Designing a minibinder against shikimate kinase

The target, shikimate kinase from Desulforapulum autotrophicum: MDMKRKTNIVLIGMPAAGKSTIGVLLAKKLGLSFMDTDLVIQAREKKLLPEIIAQRGIDRFLELEERCLCSLGVTDSVIATGGSAVYSGQAMAALGGTGVLVYLETGLDALETRLSSLDSRGVVRSRGQSVADLYRERIPLYQKYADVTVPCGSMTPDQVLSTLMNIKQIVKG

The starting binder, 74 residues long: GRREMLEVLAEFFDEEHRERAAEAFRREDYDEVLEVLAEQYRVPAESLETFKSVLKYGDDRMLRSLMEQFKARQ

Predicted structure:
């Protein structure tokens, strides 16, 4: 019998997909802790993500991200991951061993709108890579690793939360 | 609750920024709280969404955890 206890809920998805907003709402609703892995990386490295990437390059950042995600050691938490986390199969395996991987699926048009109205500095990407380039590159990875996909589309945060609360893998009776 | 969140903000903001942050939080002007945060701390753009979500939807425990991580980076 598999006695594995998945006490975490891991949010994956594109930048600006709402992982932080949905993560906080979900954590509060379920009485779980909340963790943003980009902040954990920055705290451990004592540097901002853009500084890490500028000084050491994106490949080195991805290695640091992988190491961080494999070593979180938390339970009973909603974990919001950076958009680039899915590049590491090892990180996805580690997170999936202790949590349910939830892909917050958001269409390209919505992402471009949100990012154009926000300061997009610090989005982890190669120089010259557009949001559309990232979308095309990453969507297959999110789909590959997700245990659950939520089509967020035009939903409000409350509607997304309501959808999540109806999923048995997330809400344990 | 919100009073405990104000206490957390007061703890992590210095005297120059503390009252502006508290007043903005009471008015639910979370964008202004983020502006005050950026004046005192080095804040990456991706962290602003997380801070705003915690200010708007979270609680004092989440806010404290977030501010401690951010302070530790300094």
């Amino acid at each position: 019998m598999d006695m594995k206890r998945k006490t975490n809920i891991v949010l994956i998805g594109m930048p600006a997909a709402g992982k932080s907003t949905i993560g906080v709402l979900l954590a509060k609703k379920l009485g779980l802790s909340f963790m943003d892995t980009d902040l954990v990386i920055q705290a451990r490295e004592k540097k901002l993500l853009p500084e890490i990437i500028a000084q050491r390059g994106i490949d080195r950042f991805l290695e640091l991200e992988e190491r961080c995600l494999c070593s979180l050691g938390v339970t009973d938490s909603v974990i919001a991951t950076g958009g680039s986390a899915v590049y590491s199969g090892q990180a996805m395996a580690a997170l999936g061993g202790t949590g349910v991987l939830v892909y917050l699926e958001t269409g390209l048009d919505a992402l471009e709108t949100r990012l154009s109205s926000l300061d997009s500095r610090g989005v982890v990407r190669s120089r010259g890579q557009s949001v559309a380039d990232l979308y095309r590159e990453r969507i297959p990875l999110y789909q590959k690793y997700a245990d659950v996909t939520v089509p967020c589309g035009s939903m409000t945060p409350d509607q997304v939360l309501s959808t999540l609360m109806n999923i048995k893998q997330i809400v344990k009776g | 609750g919100r009073r405990e969140m104000l206490e957390v903000l007061a703890e992590f903001f210095d005297e120059e920024h503390r009252e502006r942050a508290a007043e903005a939080f009471r008015r639910e002007d979370y964008d202004e709280v983020l502006e005050v945060l950026a004046e005192q701390y080095r804040v990456p753009a991706e962290s602003l969404e997380t801070f705003k979500s915690v200010l708007k939807y979270g609680d004092d425990r989440m806010l404290r955890s977030l501010m401690e991580q951010f302070k530790a980076r300094q």

The site on the target includes a helix running through Ser20 to Lys28, a strand bearing Phe34 and Asp36, and the helices and loop from Asp38 to Glu51. The binder meets it with its fourth and fifth helices and their adjoining loops. All structures and binding effects here are computed, and none is measured. Each variant swaps binder residues in the running best and is compared with it.

1. What does Met62→Glu do in the fifth helix? Predicted binding is much weaker, and the starting design remains the running best. Methionine lies against the target's Ala27, Lys28 and Phe34, whereas the glutamate variant cannot be placed reliably on the target. A lysine might seem to invite an acid, but this patch probably offers mainly nonpolar surface, including the lysine's carbon stem, where burying a charge is costly.

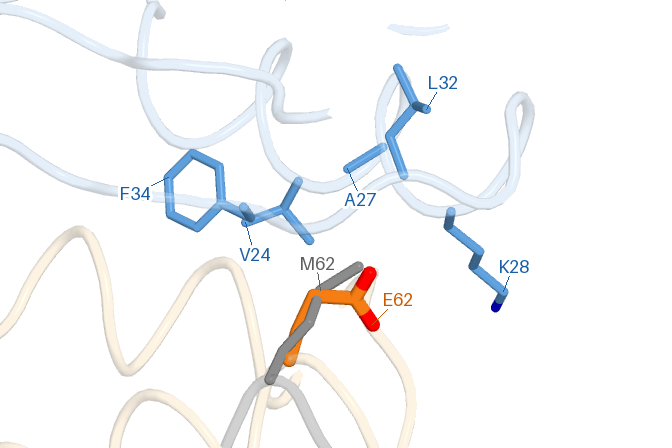
Met62→Glu near Ala27, Lys28 and Phe34, with the old side chain gray, the new one orange and the target's residues blue. Throughout, dashed lines are the polar contacts of just the one model drawn; only those that persist from model to model count as bonds in the text.

2. How do Glu46→Asp and Ser53→Ala fare together in the fourth helix? The pair is predicted to be beneficial and becomes the running best. Ser53 hydrogen-bonds to the target's Thr21 and touches Val24, while alanine rests against Ser20. Glu46 leans on the target's Leu49, while aspartate sits near the like-charged Asp119, which the binder's Ala45 stops touching. These contacts do not explain the gain, although alanine generally suits a helix. Neither swap can be credited alone.

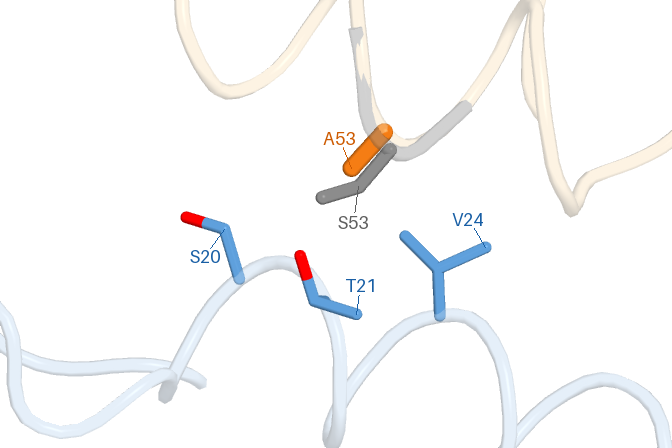
Ser53→Ala with the target's Ser20, Thr21 and Val24.

3. What happens with Ala72→Thr, near the end of the fifth helix? Predicted affinity is far lower, so alanine stays. The backbone of Ala72 hydrogen-bonds to the target's Lys46, but threonine keeps no lasting contact. Its branched side chain may disturb the helix end that presents this backbone. Elsewhere, the binder's Arg42 gains a salt bridge to the target's Glu51, and the binder's Asp46 nears another acid, the target's Asp38.

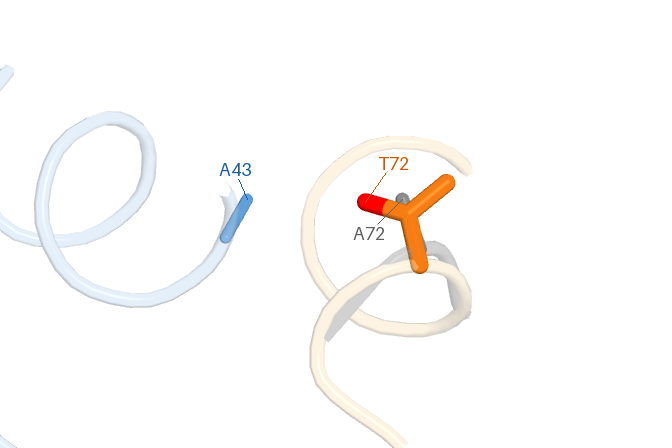
Ala72→Thr beside the target's Ala43.

4. What is the effect of Arg61→Gln, early in the same helix? The variant scores below the running best and is set aside. Arginine hydrogen-bonds to the backbone of the target's Leu32. Glutamine can also donate hydrogen bonds, but it finds no consistent partner, perhaps because it is shorter. The binder's Arg73 also parts from the target's Leu48.

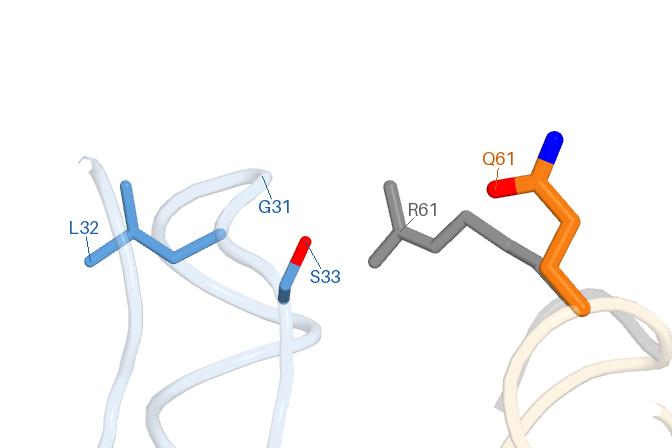
Arg61→Gln with the target's Gly31, Leu32 and Ser33.

5. What comes of combining Asp46→Ala and Val54→Pro in the fourth helix? The combination is computed to be highly unfavorable and is dropped. Beforehand, Asp46 sits near the target's Asp119 and Val54 only grazes its Val24; afterward, the binder has no dependable placement. Proline lacks the backbone NH that a helix needs, making it the likelier cause, though the two swaps are not separated.

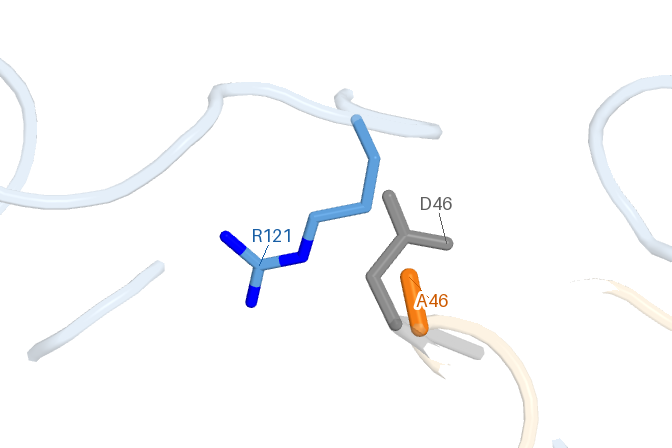
Asp46→Ala near the target's Arg121, with the variant laid onto the earlier design's pose.

6. How does Ser47→Leu, in the fourth helix, compare? It scores far below the running best, and serine is kept. Serine just brushes the target's Leu48, while leucine settles against the target's Leu39. That looks like a good hydrophobic match, but the binder's Thr50 loses its own contact with Leu39, and the backbones of Gly58 and Ala72 lose their hydrogen bonds to the target's Lys28 and Lys46. Tyr57 takes over the bond to Lys28. The added bulk may shift the whole binder.

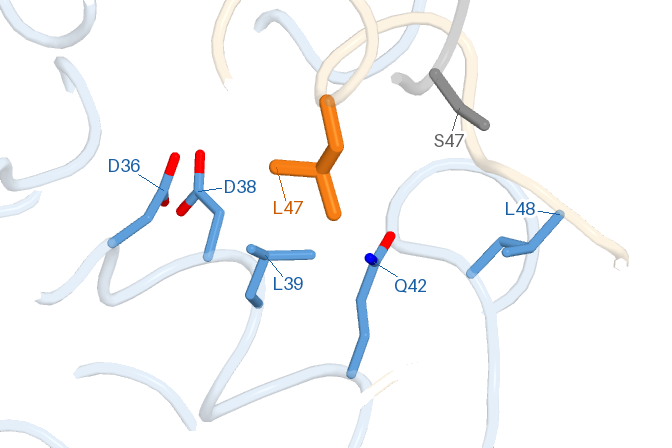
Ser47→Leu among the target's Asp36, Asp38, Leu39, Gln42 and Leu48.

7. What does Leu66→Trp bring to the fifth helix? Predicted binding is much weaker, and the swap is not kept. Leucine touches the target's Leu39, and tryptophan extends that contact to Phe34 and Asp36. Meanwhile, the binder's Thr50 loses its hydrogen bond to Asp36 and its packing against Asp36 and Leu39. The large ring seems to crowd out a neighbor, so touching more of the target need not help.

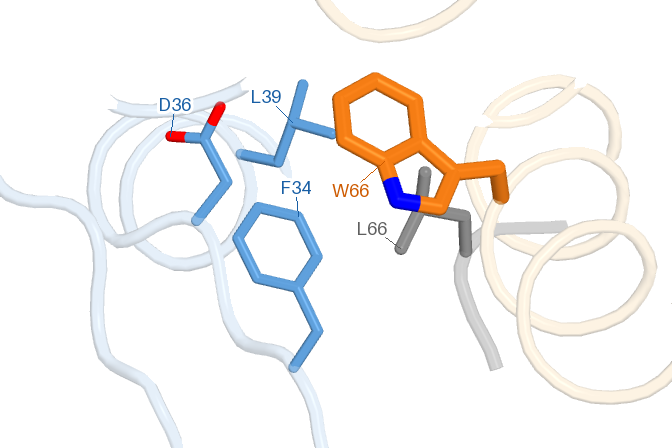
Leu66→Trp with the target's Phe34, Asp36 and Leu39.

8. What about Met62→Leu? This swap is predicted to be neutral, and the running best keeps methionine. Of methionine's partners on the target, Ala27, Lys28 and Phe34, leucine holds only Lys28. The binder's Val54 gains contact with the target's Val24, while Arg73 leaves the target's Lys46. A nonpolar side chain of similar size apparently serves without reproducing every contact.

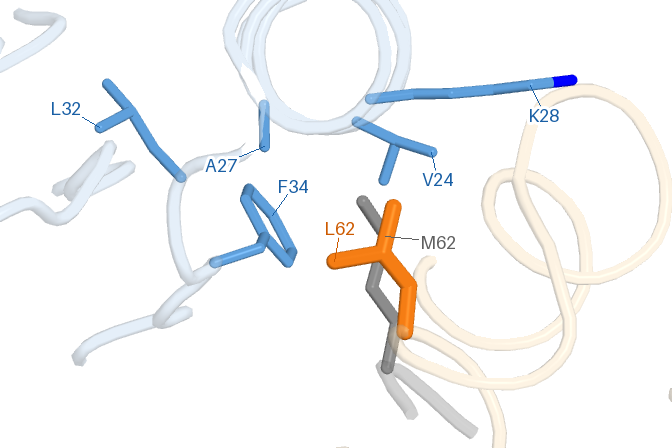
Met62→Leu with the target's Val24, Ala27, Lys28, Leu32 and Phe34.

9. Where do Asp46→Glu and Met62→Gln lead together? They give far lower predicted affinity, and neither is carried forward. Position 46 trades one acidic neighbor on the target, Asp119, for another, Asp38. Glutamine only skims the Ala27, Lys28 and Phe34 patch that methionine covers, and the binder's Gly58 and Ala72 lose their backbone hydrogen bonds. A polar tip plausibly suits that patch poorly, but the blame cannot be divided between the swaps.

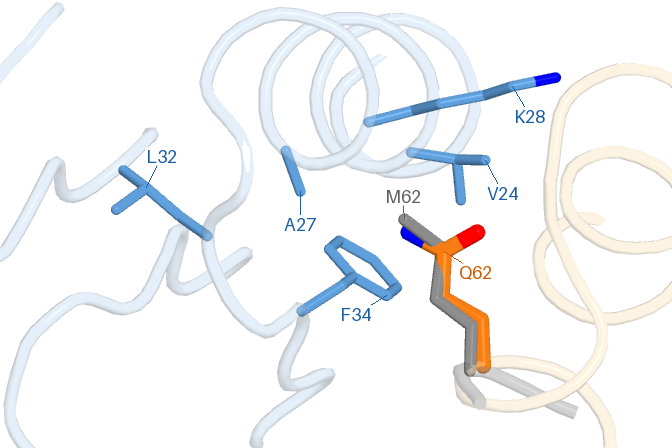
Met62→Gln beside the target's Val24, Ala27, Lys28, Leu32 and Phe34.

10. How does Arg73→Ile fare at the end of the fifth helix? Predicted binding is stronger, and this variant becomes the running best. Arginine lies across the target's Gln42, Ala43, Lys46 and Leu48, while isoleucine keeps just Gln42 and Ala43. Removing a positive charge beside the target's Lys46 and Lys47 may help. Elsewhere, the binder's Arg42 gains contact with the target's Leu48 and a salt bridge to Glu51, although Thr50 gives up some packing.

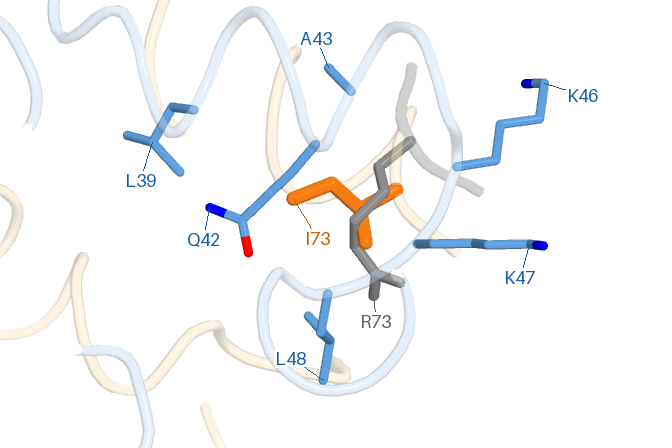
Arg73→Ile near the target's Gln42, Ala43, Lys46, Lys47 and Leu48.

11. What follows from Met62→Val? The swap is predicted to be strongly deleterious, so methionine stays. Valine touches the target's Val24 in place of Ala27, Lys28 and Phe34. The binder's Asp46, Glu49 and Thr50 also lose hydrogen bonds to the target's Gln42, Thr21 and Asp36, respectively. Given that leucine is tolerated, nonpolar character alone appears insufficient: valine is probably too short, and its branching is less suited to a helix.

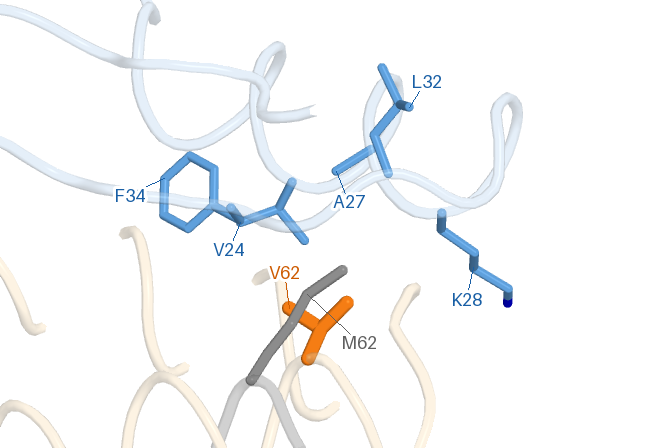
Met62→Val with the target's Val24, Ala27, Lys28, Leu32 and Phe34.

12. What does Thr50→Ser change in the fourth helix? Predicted affinity is about the same, and threonine is retained. Both residues hydrogen-bond to the target's Ser20 and Asp36, but serine lacks threonine's contact with Phe34. The binder's Val54 picks up the target's Val24. The shared hydroxyl seems to matter more here than threonine's extra methyl group.

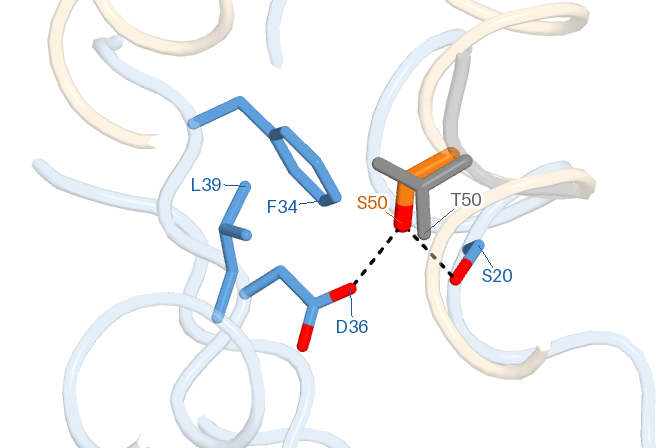
Thr50→Ser with the target's Ser20, Phe34, Asp36 and Leu39.

13. What is the result of Asp46→Trp with Met62→Tyr? The pair is computed to be unfavorable and is left behind. Aspartate hydrogen-bonds to the target's Gln42 and sits near Asp38, whereas tryptophan reaches Pro50, Asp119, Arg121 and Gly122. Tyrosine keeps methionine's partners, adds the target's Ser33, and hydrogen-bonds to the backbone of Ala27, Lys28 and Leu32. However, the binder's Arg42, Ser47 and Glu49 each lose a contact. The rings may displace their neighbors, though neither is tested alone.

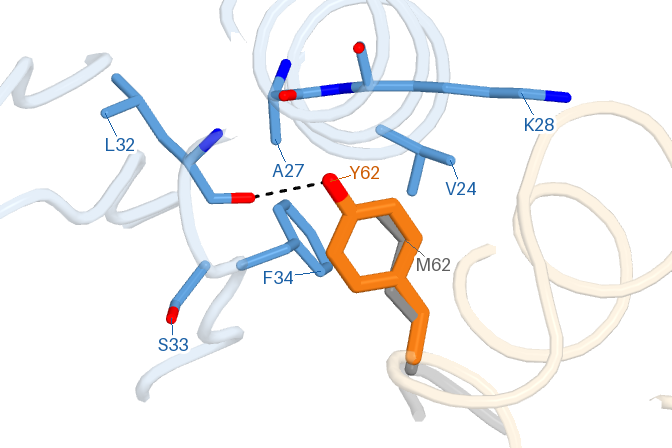
Met62→Tyr near the target's Ala27, Lys28, Leu32, Ser33 and Phe34.

14. How does Glu49→Gln compare, in the fourth helix? It scores level with the running best, which keeps glutamate. Glutamate rests on the target's Ser20 and hydrogen-bonds to Thr21, while glutamine makes only glancing contact with those two and Arg121. Neither the charge nor that hydrogen bond appears to contribute much.

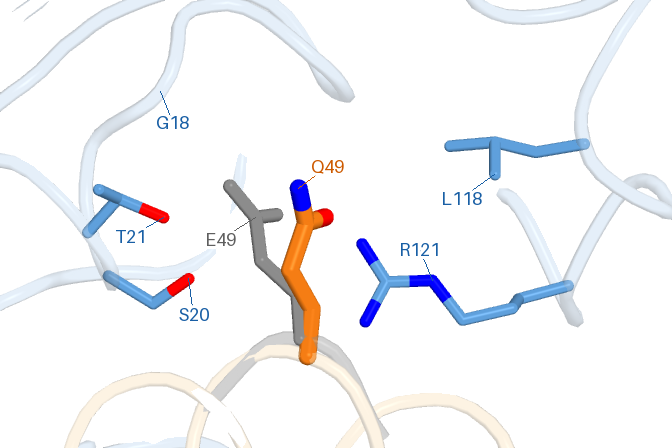
Glu49→Gln with the target's Gly18, Ser20, Thr21, Leu118 and Arg121.

15. What happens with Arg42→Tyr, in the loop before the fourth helix? Predicted binding is weaker, and arginine remains. Arginine lies along the target's Leu48 and forms a salt bridge with Glu51. Tyrosine makes no persistent contact, and the binder's Asp46 and Glu49 lose their hydrogen bonds to the target. Losing the positive partner for Glu51 is a likely cause.

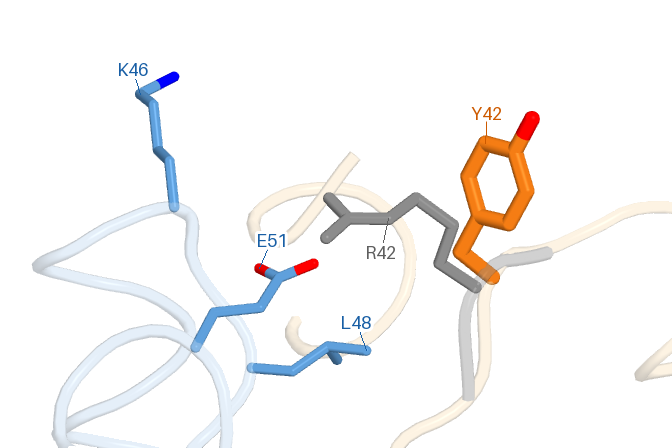
Arg42→Tyr with the target's Lys46, Leu48 and Glu51.

16. What does Pro44→Asp do in the same loop? The variant scores above the running best and replaces it. Proline rests against the target's Gln42 and Leu48, while aspartate meets Pro50. The binder's Ser47 takes over from Asp46 in hydrogen-bonding to the target's Gln42, and Thr50 replaces Ser47 against the target's Leu39. Aspartate forms no salt bridge, so the gain may come from this rearrangement, or from its general ability to cap the start of a helix.

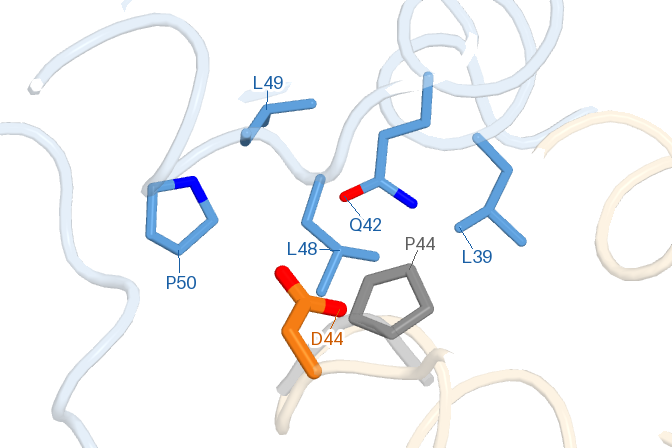
Pro44→Asp near the target's Gln42, Leu48, Leu49 and Pro50.

17. How does Arg42→Lys fare? The swap is predicted to be neutral, so arginine is kept. Lysine preserves the salt bridge to the target's Glu51, and both it and the binder's Asp44 gain contact with the target's Leu48. Set beside the tyrosine result, this suggests that the position needs a positive charge with enough reach, which either residue supplies.

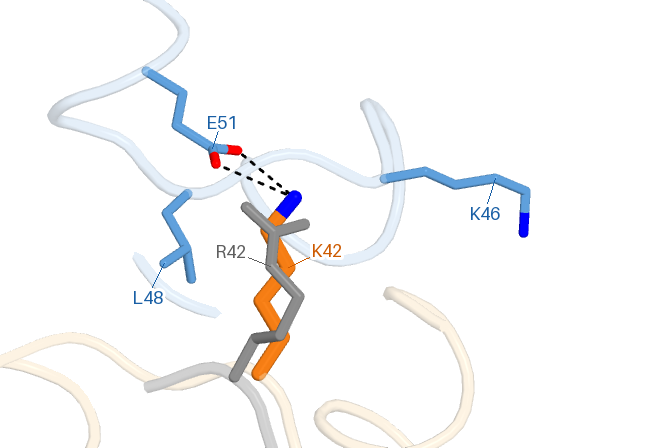
Arg42→Lys with the target's Lys46, Leu48 and Glu51.

The best design overall is variant 16, which carries Pro44→Asp, Glu46→Asp, Ser53→Ala and Arg73→Ile. It scores far above the starting design, and its interface is modelled with confidence.

Its sequence: GRREMLEVLAEFFDEEHRERAAEAFRREDYDEVLEVLAEQYRVDADSLETFKAVLKYGDDRMLRSLMEQFKAIQ

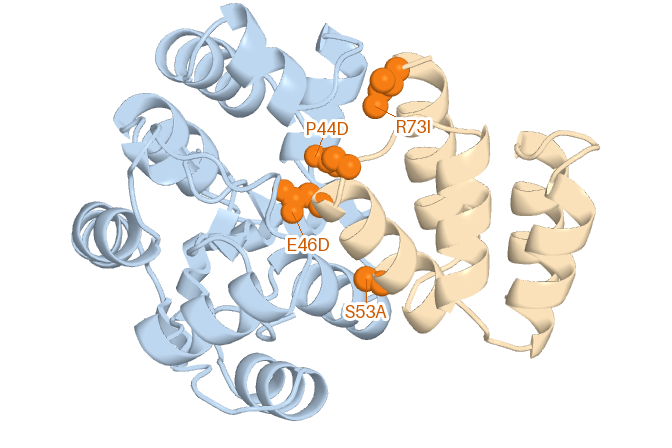
The final complex, with the target pale blue, the binder pale orange and the side chains that differ from the start as orange spheres.

For this target, the predictions favor methionine or leucine at binder position 62, facing the target's Ala27, Lys28 and Phe34. They favor a small hydroxyl side chain at 50 for the target's Ser20 and Asp36, and arginine or lysine at 42 for its Glu51. Leucine at 66 suits the target's Leu39, and serine at 47 suits its Gln42. Alanine at 72 preserves the backbone bond to the target's Lys46, with isoleucine preferred to arginine at 73 and aspartate to proline at 44. Arginine is preferred to glutamine at 61, although its contact is absent from the final model.

The binder's Ala53 and Tyr57 cover the target's helix at Thr21, Val24 and Leu25, and Gln69 meets the target's Leu39 and Ala43, but none of these is tested alone. Position 49 accepts glutamate or glutamine. The best side chain at 46 is unsettled, since its aspartate still sits near the target's Asp38.

The predictions argue against glutamate or valine at 62, threonine at 72, tyrosine at 42, and added bulk at 47 or 66. Evidence from paired swaps also warns against proline at 54, tryptophan at 46, and glutamine or tyrosine at 62. Throughout, they favor side chains that fit while leaving the surrounding hydrogen bonds room to form.